The surface this nanobody covers on its target, a phage tail protein from Gammaproteobacteria, is a patch of strands rich in aromatic and other hydrophobic side chains, bordered by acidic loops. All structures and binding effects here are computed rather than measured, and they may be mistaken.

Target sequence: MPATSQPSRDSILSDPDALSCTIYRAHETDPDGEELDMGDARVIITGQFEPPQEWDAKARADYFDGMPEEAFFTAVFASEAGSDSKGFFTVEADDYAAVTELDGSIAMFYVCERLDDGSYVMLREEDDEE

Starting nanobody: QVQLVESGGGLVQAGGSLRLSCTASGYTSGFNRMAWYRQAPGKERELVAAITRFGRTDYADSVKGRFTISRDNTKNTVSLQMDSLKPEDTAVYYCNAAVFDYSSISDENFWGQGTQVTVSS

Predicted structure:
């Protein structure tokens, strides 16, 4: 079976479906410090996350932890800074992505994990004010 | 409101083991990251280990291979298994949990009161 790799950085940056985002990361040494602005990236949201069928009810409950499954997405990212530049970065789990949607609004995503194929699972965050 | 309660600290001889546990109480469902920090007398507080809701772990170099962090999201509990303990591991260990504050694009952090770990030579 052919190995599937994720699209290249150049492919993502030129893709008309890619959205602009800014990546924030927890302060390395002071958890109460301001989040680090890692820089700008492009993101392609490739679909909703589909949990593996072999997960039992406990595995699903532990993973989703009461959050709606439809709030989880798969995505690929490319840093807008070039790979040789000082501003280059790679998105990591525990990062936050502030994504500018087509209507101009900002949607916040938590980067849950990086998958073995180089894509990411993200959780769309909601304002917790009810 | 939110309270973090540590347990499992104590006195142990070098080479021994301890298991720390921390349970969050109060209402919240959304700790993206939980962690253990430690502070020895006269030193700055330092990260020991962190674990995200989705299982990503990070360890200080000084504890890699000796300490293991784990969590149970359904119980809001984080644990630190500490093996091959050394006198330099002596410190107060603090549980930390983070909840994302969407409006400020930052984590809000909660802290336990700490549990003493003393490793005698």
């Amino acid at each position: 079976m052919p190995a599937t790799s994720q699209p290249s950085r150049d492919s993502i940056l030129s893709d008309p479906d890619a959205l602009s985002c800014t990546i924030y990361r927890a302060h390395e040494t002071d958890p109460d410090g301001e989040e680090l602005d890692m820089g700008d990236a492009r993101v392609i949201i490739t679909g909703q996350f589909e949990p593996p069928q072999e997960w039992d009810a406990k595995a699903r409950a532990d993973y989703f932890d009461g959050m709606p499954e439809e709030a989880f997405f798969t995505a690929v990212f490319a840093s807008e800074a070039g790979s040789d530049s000082k501003g280059f970065f790679t998105v990591e789990a525990d990062d936050y992505a502030a994504v500018t949607e087509l209507d101009g609004s900002i949607a916040m995503f938590y980067v849950c994990e990086r998958l073995d194929d180089g894509s990411y699972v993200m959780l769309r965050e909601e304002d917790d004010e009810e | 409101q939110v309270q973090l309660v540590e347990s499992g600290g104590g006195l142990v001889q070098a080479g021994g083991s301890l298991r720390l546990s921390c349970t969050a109480s109060g209402y919240t469902s959304g700790f993206n990251r939980m962690a253990w920090y430690r502070q020895a007398p006269g030193k700055e507080r330092e990260l020991v280990a962190a674990i995200t809701r989705f299982g990503r772990t990070d360890y200080a170099d000084s504890v890699k291979g000796r300490f293991t962090i784990s969590r149970d999201n359904t119980k809001n509990t984080v644990s630190l298994q500490m093996d091959s303990l050394k006198p330099e591991d002596t410190a107060v260990y603090y549980c930390n949990a983070a909840v994302f504050d969407y409006s400020s694009i930052s984590d809000e952090n909660f802290w336990g009161q700490g549990t003493q770990v003393t490793v005698s030579s």

Residues are numbered sequentially along each chain, not by an antibody scheme. Each mutant is built on, and compared with, the parent sequence, meaning the best design so far.

## Changes across three loops

What happens when the binder takes N32L, T52R, R56F and I105W together? Predicted affinity decreases sharply.

In the parent, N32 hydrogen-bonds to target Y96, T52 rests against target D94, R56 forms a salt bridge with target E92, and I105 lies against target Y24 and M108. The mutant cannot be placed reliably, so no single change can be blamed.

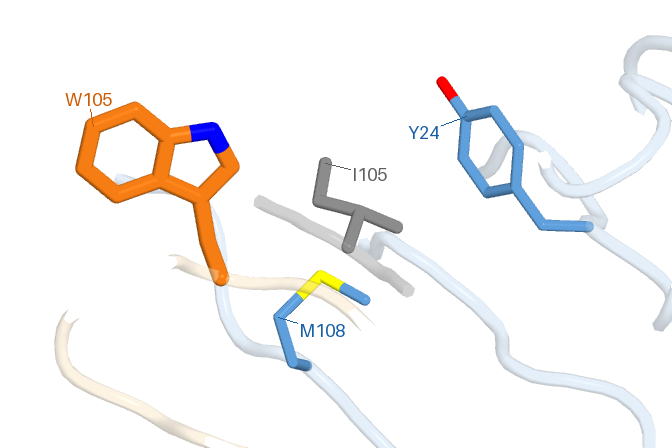
I105W overlaid on the parent's pose near target Y24 and M108, with the old side chain gray, the new one orange and target residues blue. Dashes in these pictures mark polar contacts in a single prediction; the discussion ignores those that don't recur across predictions.

## Proline and polar residues

How do S29D in CDR1 and Y102P, I105T and D107Q in CDR3 fare? Together they are predicted to be neutral, and the parent stays.

P102 keeps contact with target M108, but T105 leaves target Y24 and M108. Q107 removes a negative charge beside target E35 while losing a hydrogen bond to target Y96, and D29 adds a negative charge near target E130. Gains and losses may cancel.

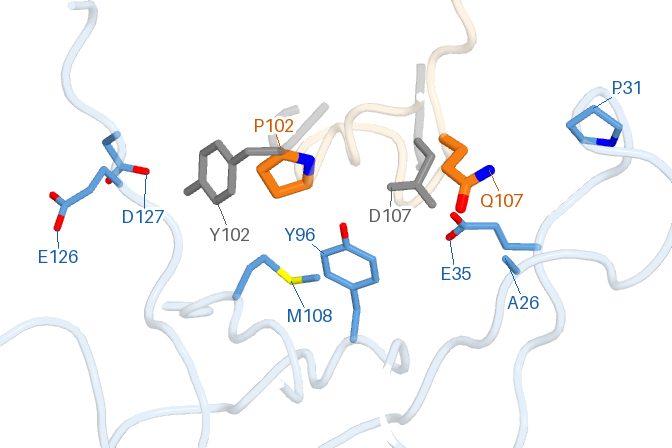
Y102P and D107Q with target E35, Y96, M108 and D127.

## A more polar CDR3

What about F100Y, Y102R, I105N and S106K? Predicted affinity hardly moves, so none is kept.

Y100 retains phenylalanine's contacts, and R102 forms a salt bridge with target D127. However, N105 only grazes target M108, and K106 only grazes target E35. The new charge pair may offset the lost packing.

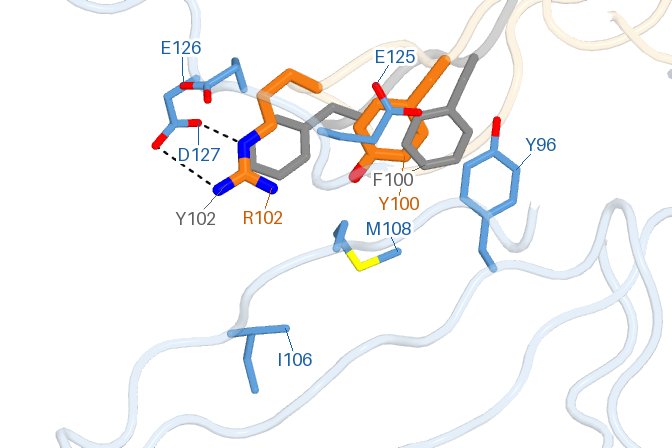
Y102R and F100Y with target Y96, M108, E125 and D127.

## Proline in CDR2

What does T52P do alone? This mutant is predicted to bind much more weakly.

T52 sits against target D94, whereas the proline version has no dependable placement. Proline removes a hydroxyl and a backbone NH and restricts the backbone, which may distort CDR2.

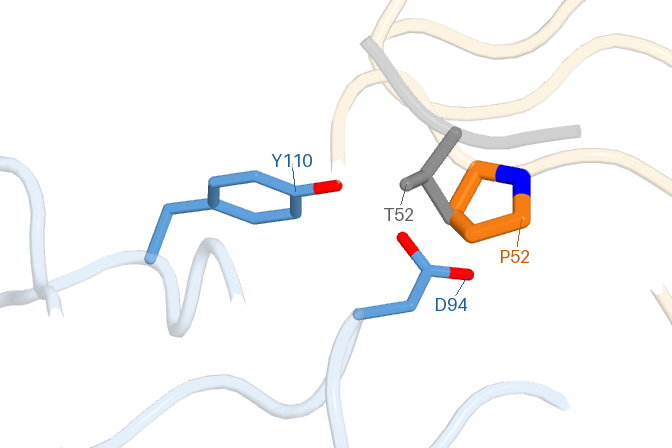
T52P beside target D94 and Y110.

## Resizing hydrophobic side chains

How does the binder respond to R33Q, F54W, F100I and I105V? It underperforms badly in silico.

The parent's R33 pairs with target D94, its F54 nestles among target Y63, F72, Y110 and C112, and its F100 and I105 both touch target M108. With several contacts altered and no trustworthy model of the mutant complex, the cause stays open.

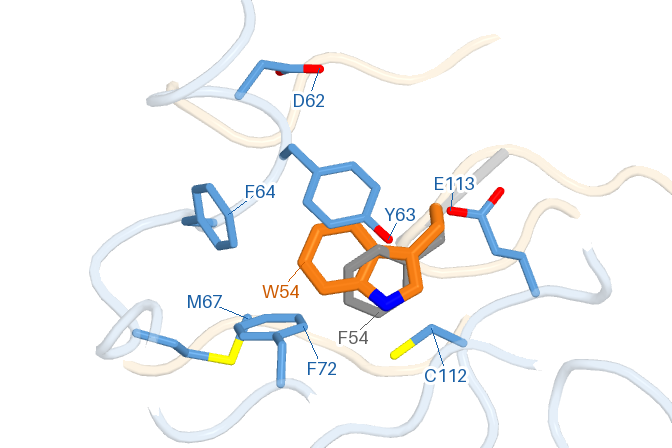
F54W overlaid on the parent's pose near target Y63, F72 and C112.

## Two aromatic positions

What follows from pairing F54L with Y102W? Predicted affinity decreases steeply.

Leucine removes the ring facing the target's aromatic cluster, while tryptophan enlarges the one touching target M108 and D127. No convincing arrangement emerges, and this mutant alone cannot separate the two effects.

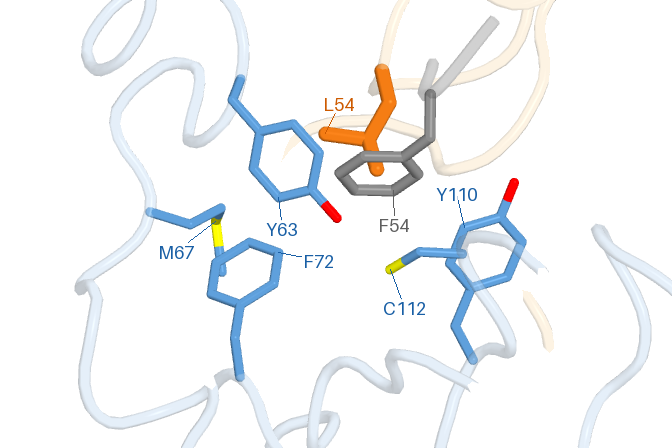
F54L among target Y63, F72, Y110 and C112.

## Shifting charge and bulk

Where do N32D, D58N, Y102W and I105L lead? The mutant is predicted to bind more tightly and becomes the parent sequence.

W102 spreads across target Y96, A97, A98 and M108, a strand surface that plausibly suits a broad ring. D32 keeps the hydrogen bond to target Y96 and now also packs against it. L105 touches target Y24, while N58 only brushes target E28 and T29.

Elsewhere, the binder's Y37 and L47 reach target T29, and its T52 gains a hydrogen bond to target D94, while its R33, R53 and R56 lose their salt bridges. The credit belongs to the four changes as a group. Since W102 is tolerated here, F54L looks the likelier culprit in the previous mutant.

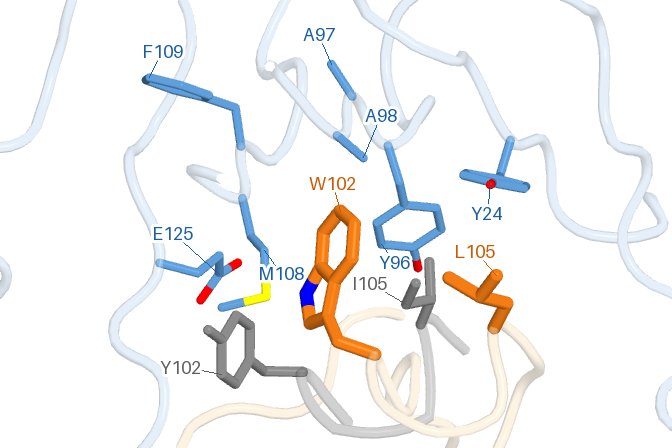
Y102W and I105L with target Y24, Y96, A97, A98 and M108.

## Alanine at position 54

What is the effect of F54A by itself? It is predicted to be strongly deleterious.

Alanine makes a backbone hydrogen bond to target Y110 but gives up the ring's packing against target F72, Y110 and C112. The binder's D32 also loses contact with target Y110. Together with the leucine and tryptophan mutants, this suggests a site matched to phenylalanine's size and shape.

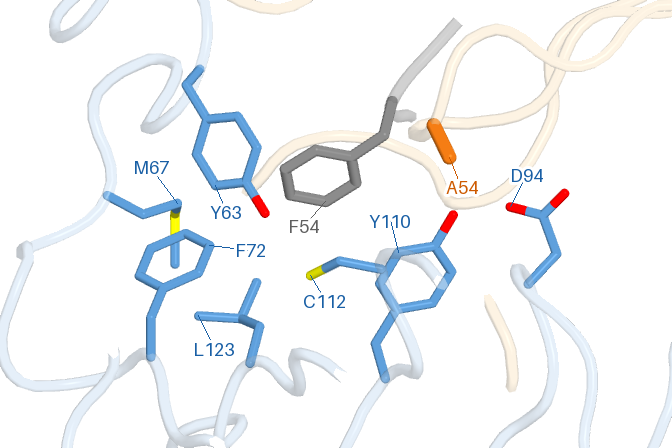
F54A with target F72, Y110 and C112.

## Arginines facing acids

How do T52R, N96H, F100R and L105I work in combination? The modelled mutant scores far below the parent.

R52 and R100 form salt bridges with target D94 and E35 respectively, H96 meets target P31, and I105 stays on target Y24. But position 100 no longer touches target Y24, and the binder's D32 loses its hold on target Y96 and Y110. The new charge pairs apparently cannot make up for those losses.

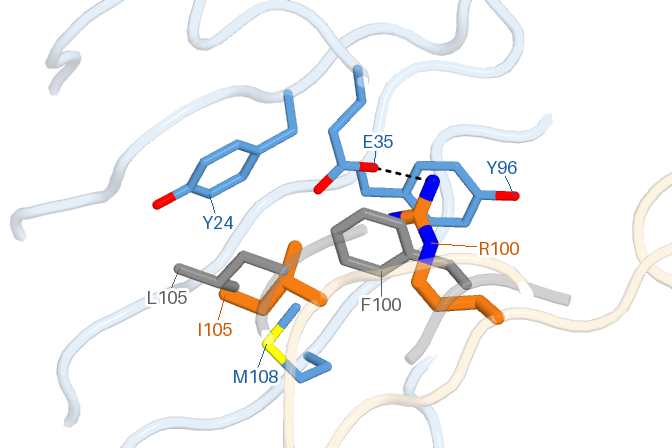
F100R and L105I with target Y24, E35, Y96 and M108.

## A longer acid in CDR1

Does the extra methylene of D32E matter? Yes, predicted affinity decreases greatly.

Glutamate remains against target Y110 and near the like charge of target E125, but loses both the hydrogen bond and the packing with target Y96. Asparagine and aspartate each make that bond, so side-chain length probably matters here.

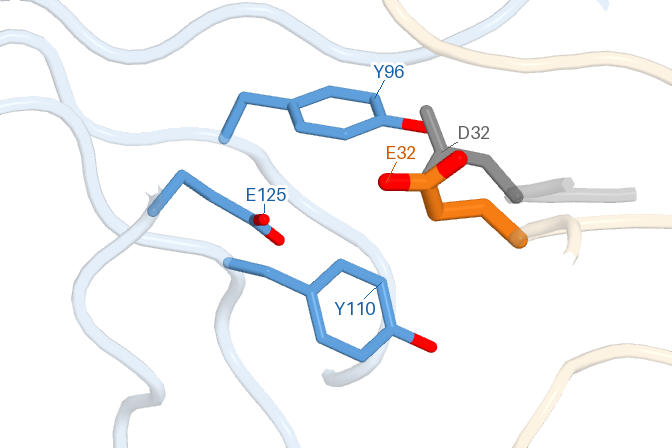
D32E with target Y96, Y110 and E125.

## Glycine in CDR3

What comes of D107G? The mutant is predicted to bind more weakly.

Glycine keeps the backbone hydrogen bond to target E35 and removes a like charge, but has no side chain to lean on that residue. Lost packing or added loop flexibility may outweigh the electrostatic relief.

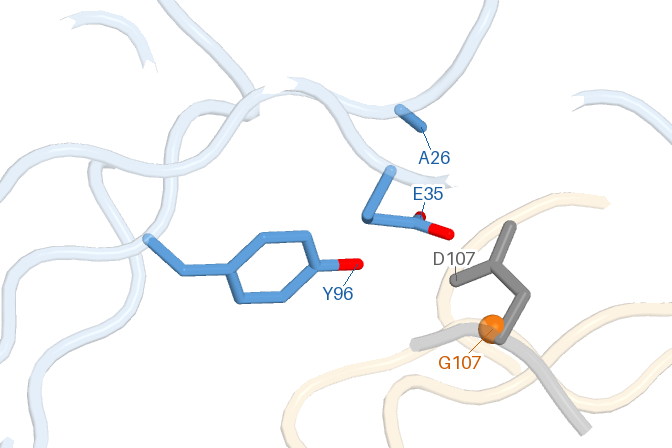
D107G with target A26, E35 and Y96.

## Arginine at position 106

Does S106R make a difference? It is predicted to be neutral and is not carried forward.

Serine only skims target E35, whereas arginine forms a salt bridge with target E34. That pairing may barely repay the cost of ordering a long, hydrated side chain.

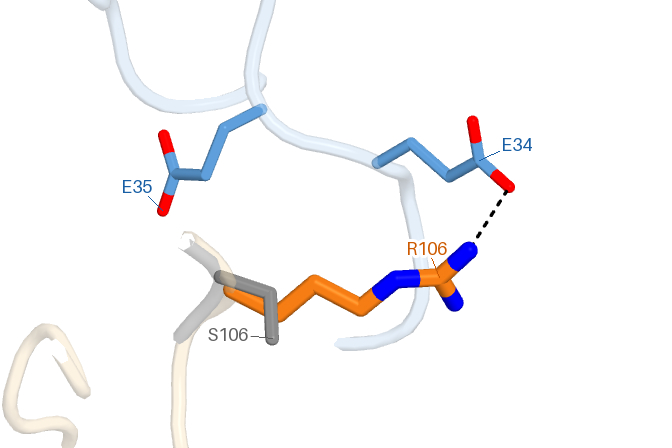
S106R near target E34 and E35.

## Histidine at position 109

And N109H? It outperforms the parent in silico and is kept.

Histidine preserves asparagine's hydrogen bond to the backbone of target P31 and adds packing against that proline. The likely advantage is a ring that offers polar and surface contact at once.

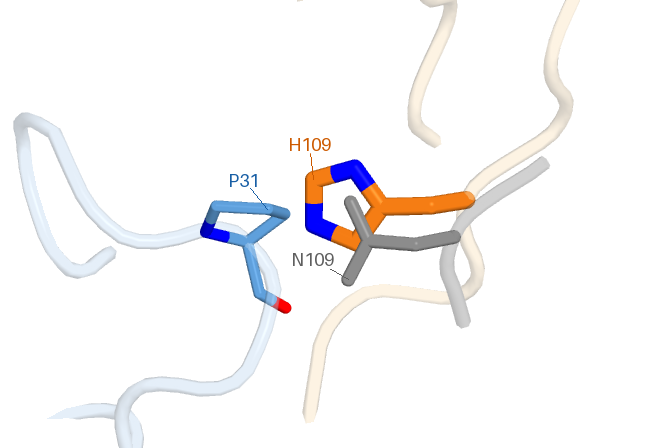
N109H beside target P31.

## Position 106 in a new background

How does S106R behave with H109 present? Predicted affinity is again about the same, so serine stays.

This time arginine forms no salt bridge and, like serine, makes only glancing contact with target E35. The position seems peripheral.

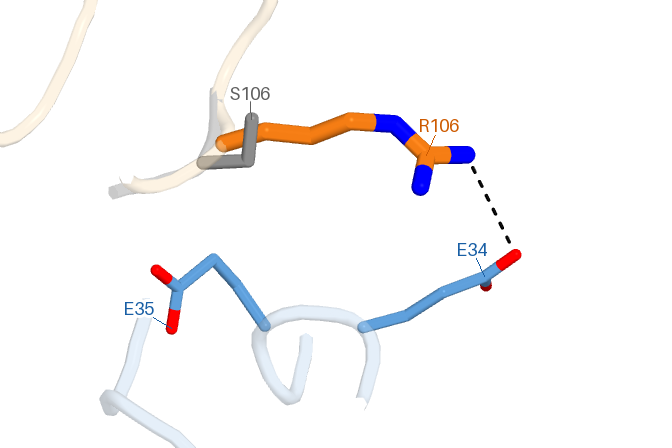
S106R with target E34 and E35.

## One threonine out, another in

What do T57I and D107T do together? Predicted affinity increases, and both are kept.

T107 retains the backbone hydrogen bond and packing with target E35, removes the like charge and adds another hydrogen bond to it. Neither glycine nor glutamine made that extra bond. Position 57 has no stable target contact before or after, so D107T is the likelier contributor, although it is never tested alone.

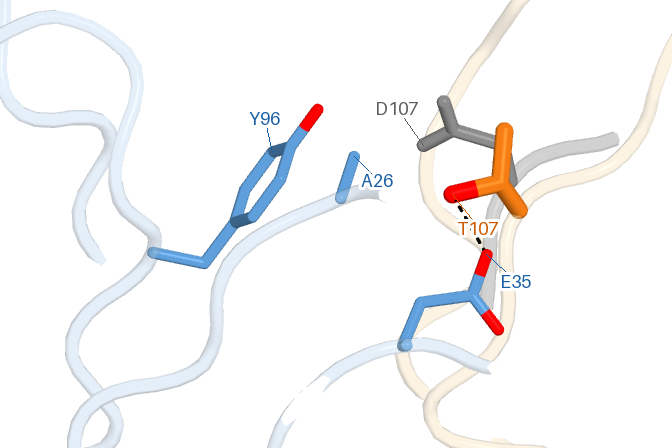
D107T with target A26, E35 and Y96.

## What this target wants

The best design carries N32D, T57I, D58N, Y102W, I105L, D107T and N109H. It is predicted to bind much more tightly than the start, with a confidently modelled interface.

Final sequence: QVQLVESGGGLVQAGGSLRLSCTASGYTSGFDRMAWYRQAPGKERELVAAITRFGRINYADSVKGRFTISRDNTKNTVSLQMDSLKPEDTAVYYCNAAVFDWSSLSTEHFWGQGTQVTVSS

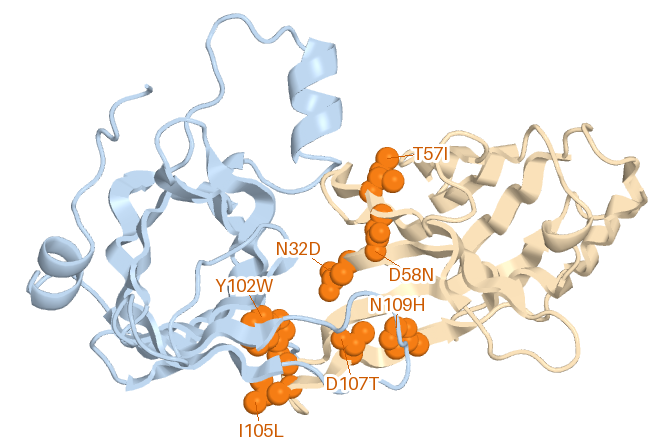
The final complex, with the target pale blue, the binder pale orange and side chains that differ from the start as orange spheres.

The predictions favor hydrophobic coverage of the target's strands: phenylalanine at binder position 54 against target F72, Y110 and C112, an aromatic ring at 100 against target Y24 and Y96, tryptophan at 102 across target Y96 to A98 and M108, and an aliphatic side chain at 105 on target Y24.

Around that core, they favor compact polar residues that both pack and hydrogen-bond: the binder's D32 with target Y96, T52 with target D94, T107 with target E35 and H109 with target P31. Its framework residues Y37, L47 and W111 cover the target loop bearing T29 and P31.

They argue against shrinking the binder's F54, lengthening its D32, or placing proline at 52 or glycine at 107. Although the binder's R53 and R56 end up paired with target acids, none of the mutants that add an arginine improves predicted affinity. Even on this acidic target, the models favor close fit over extra positive charge.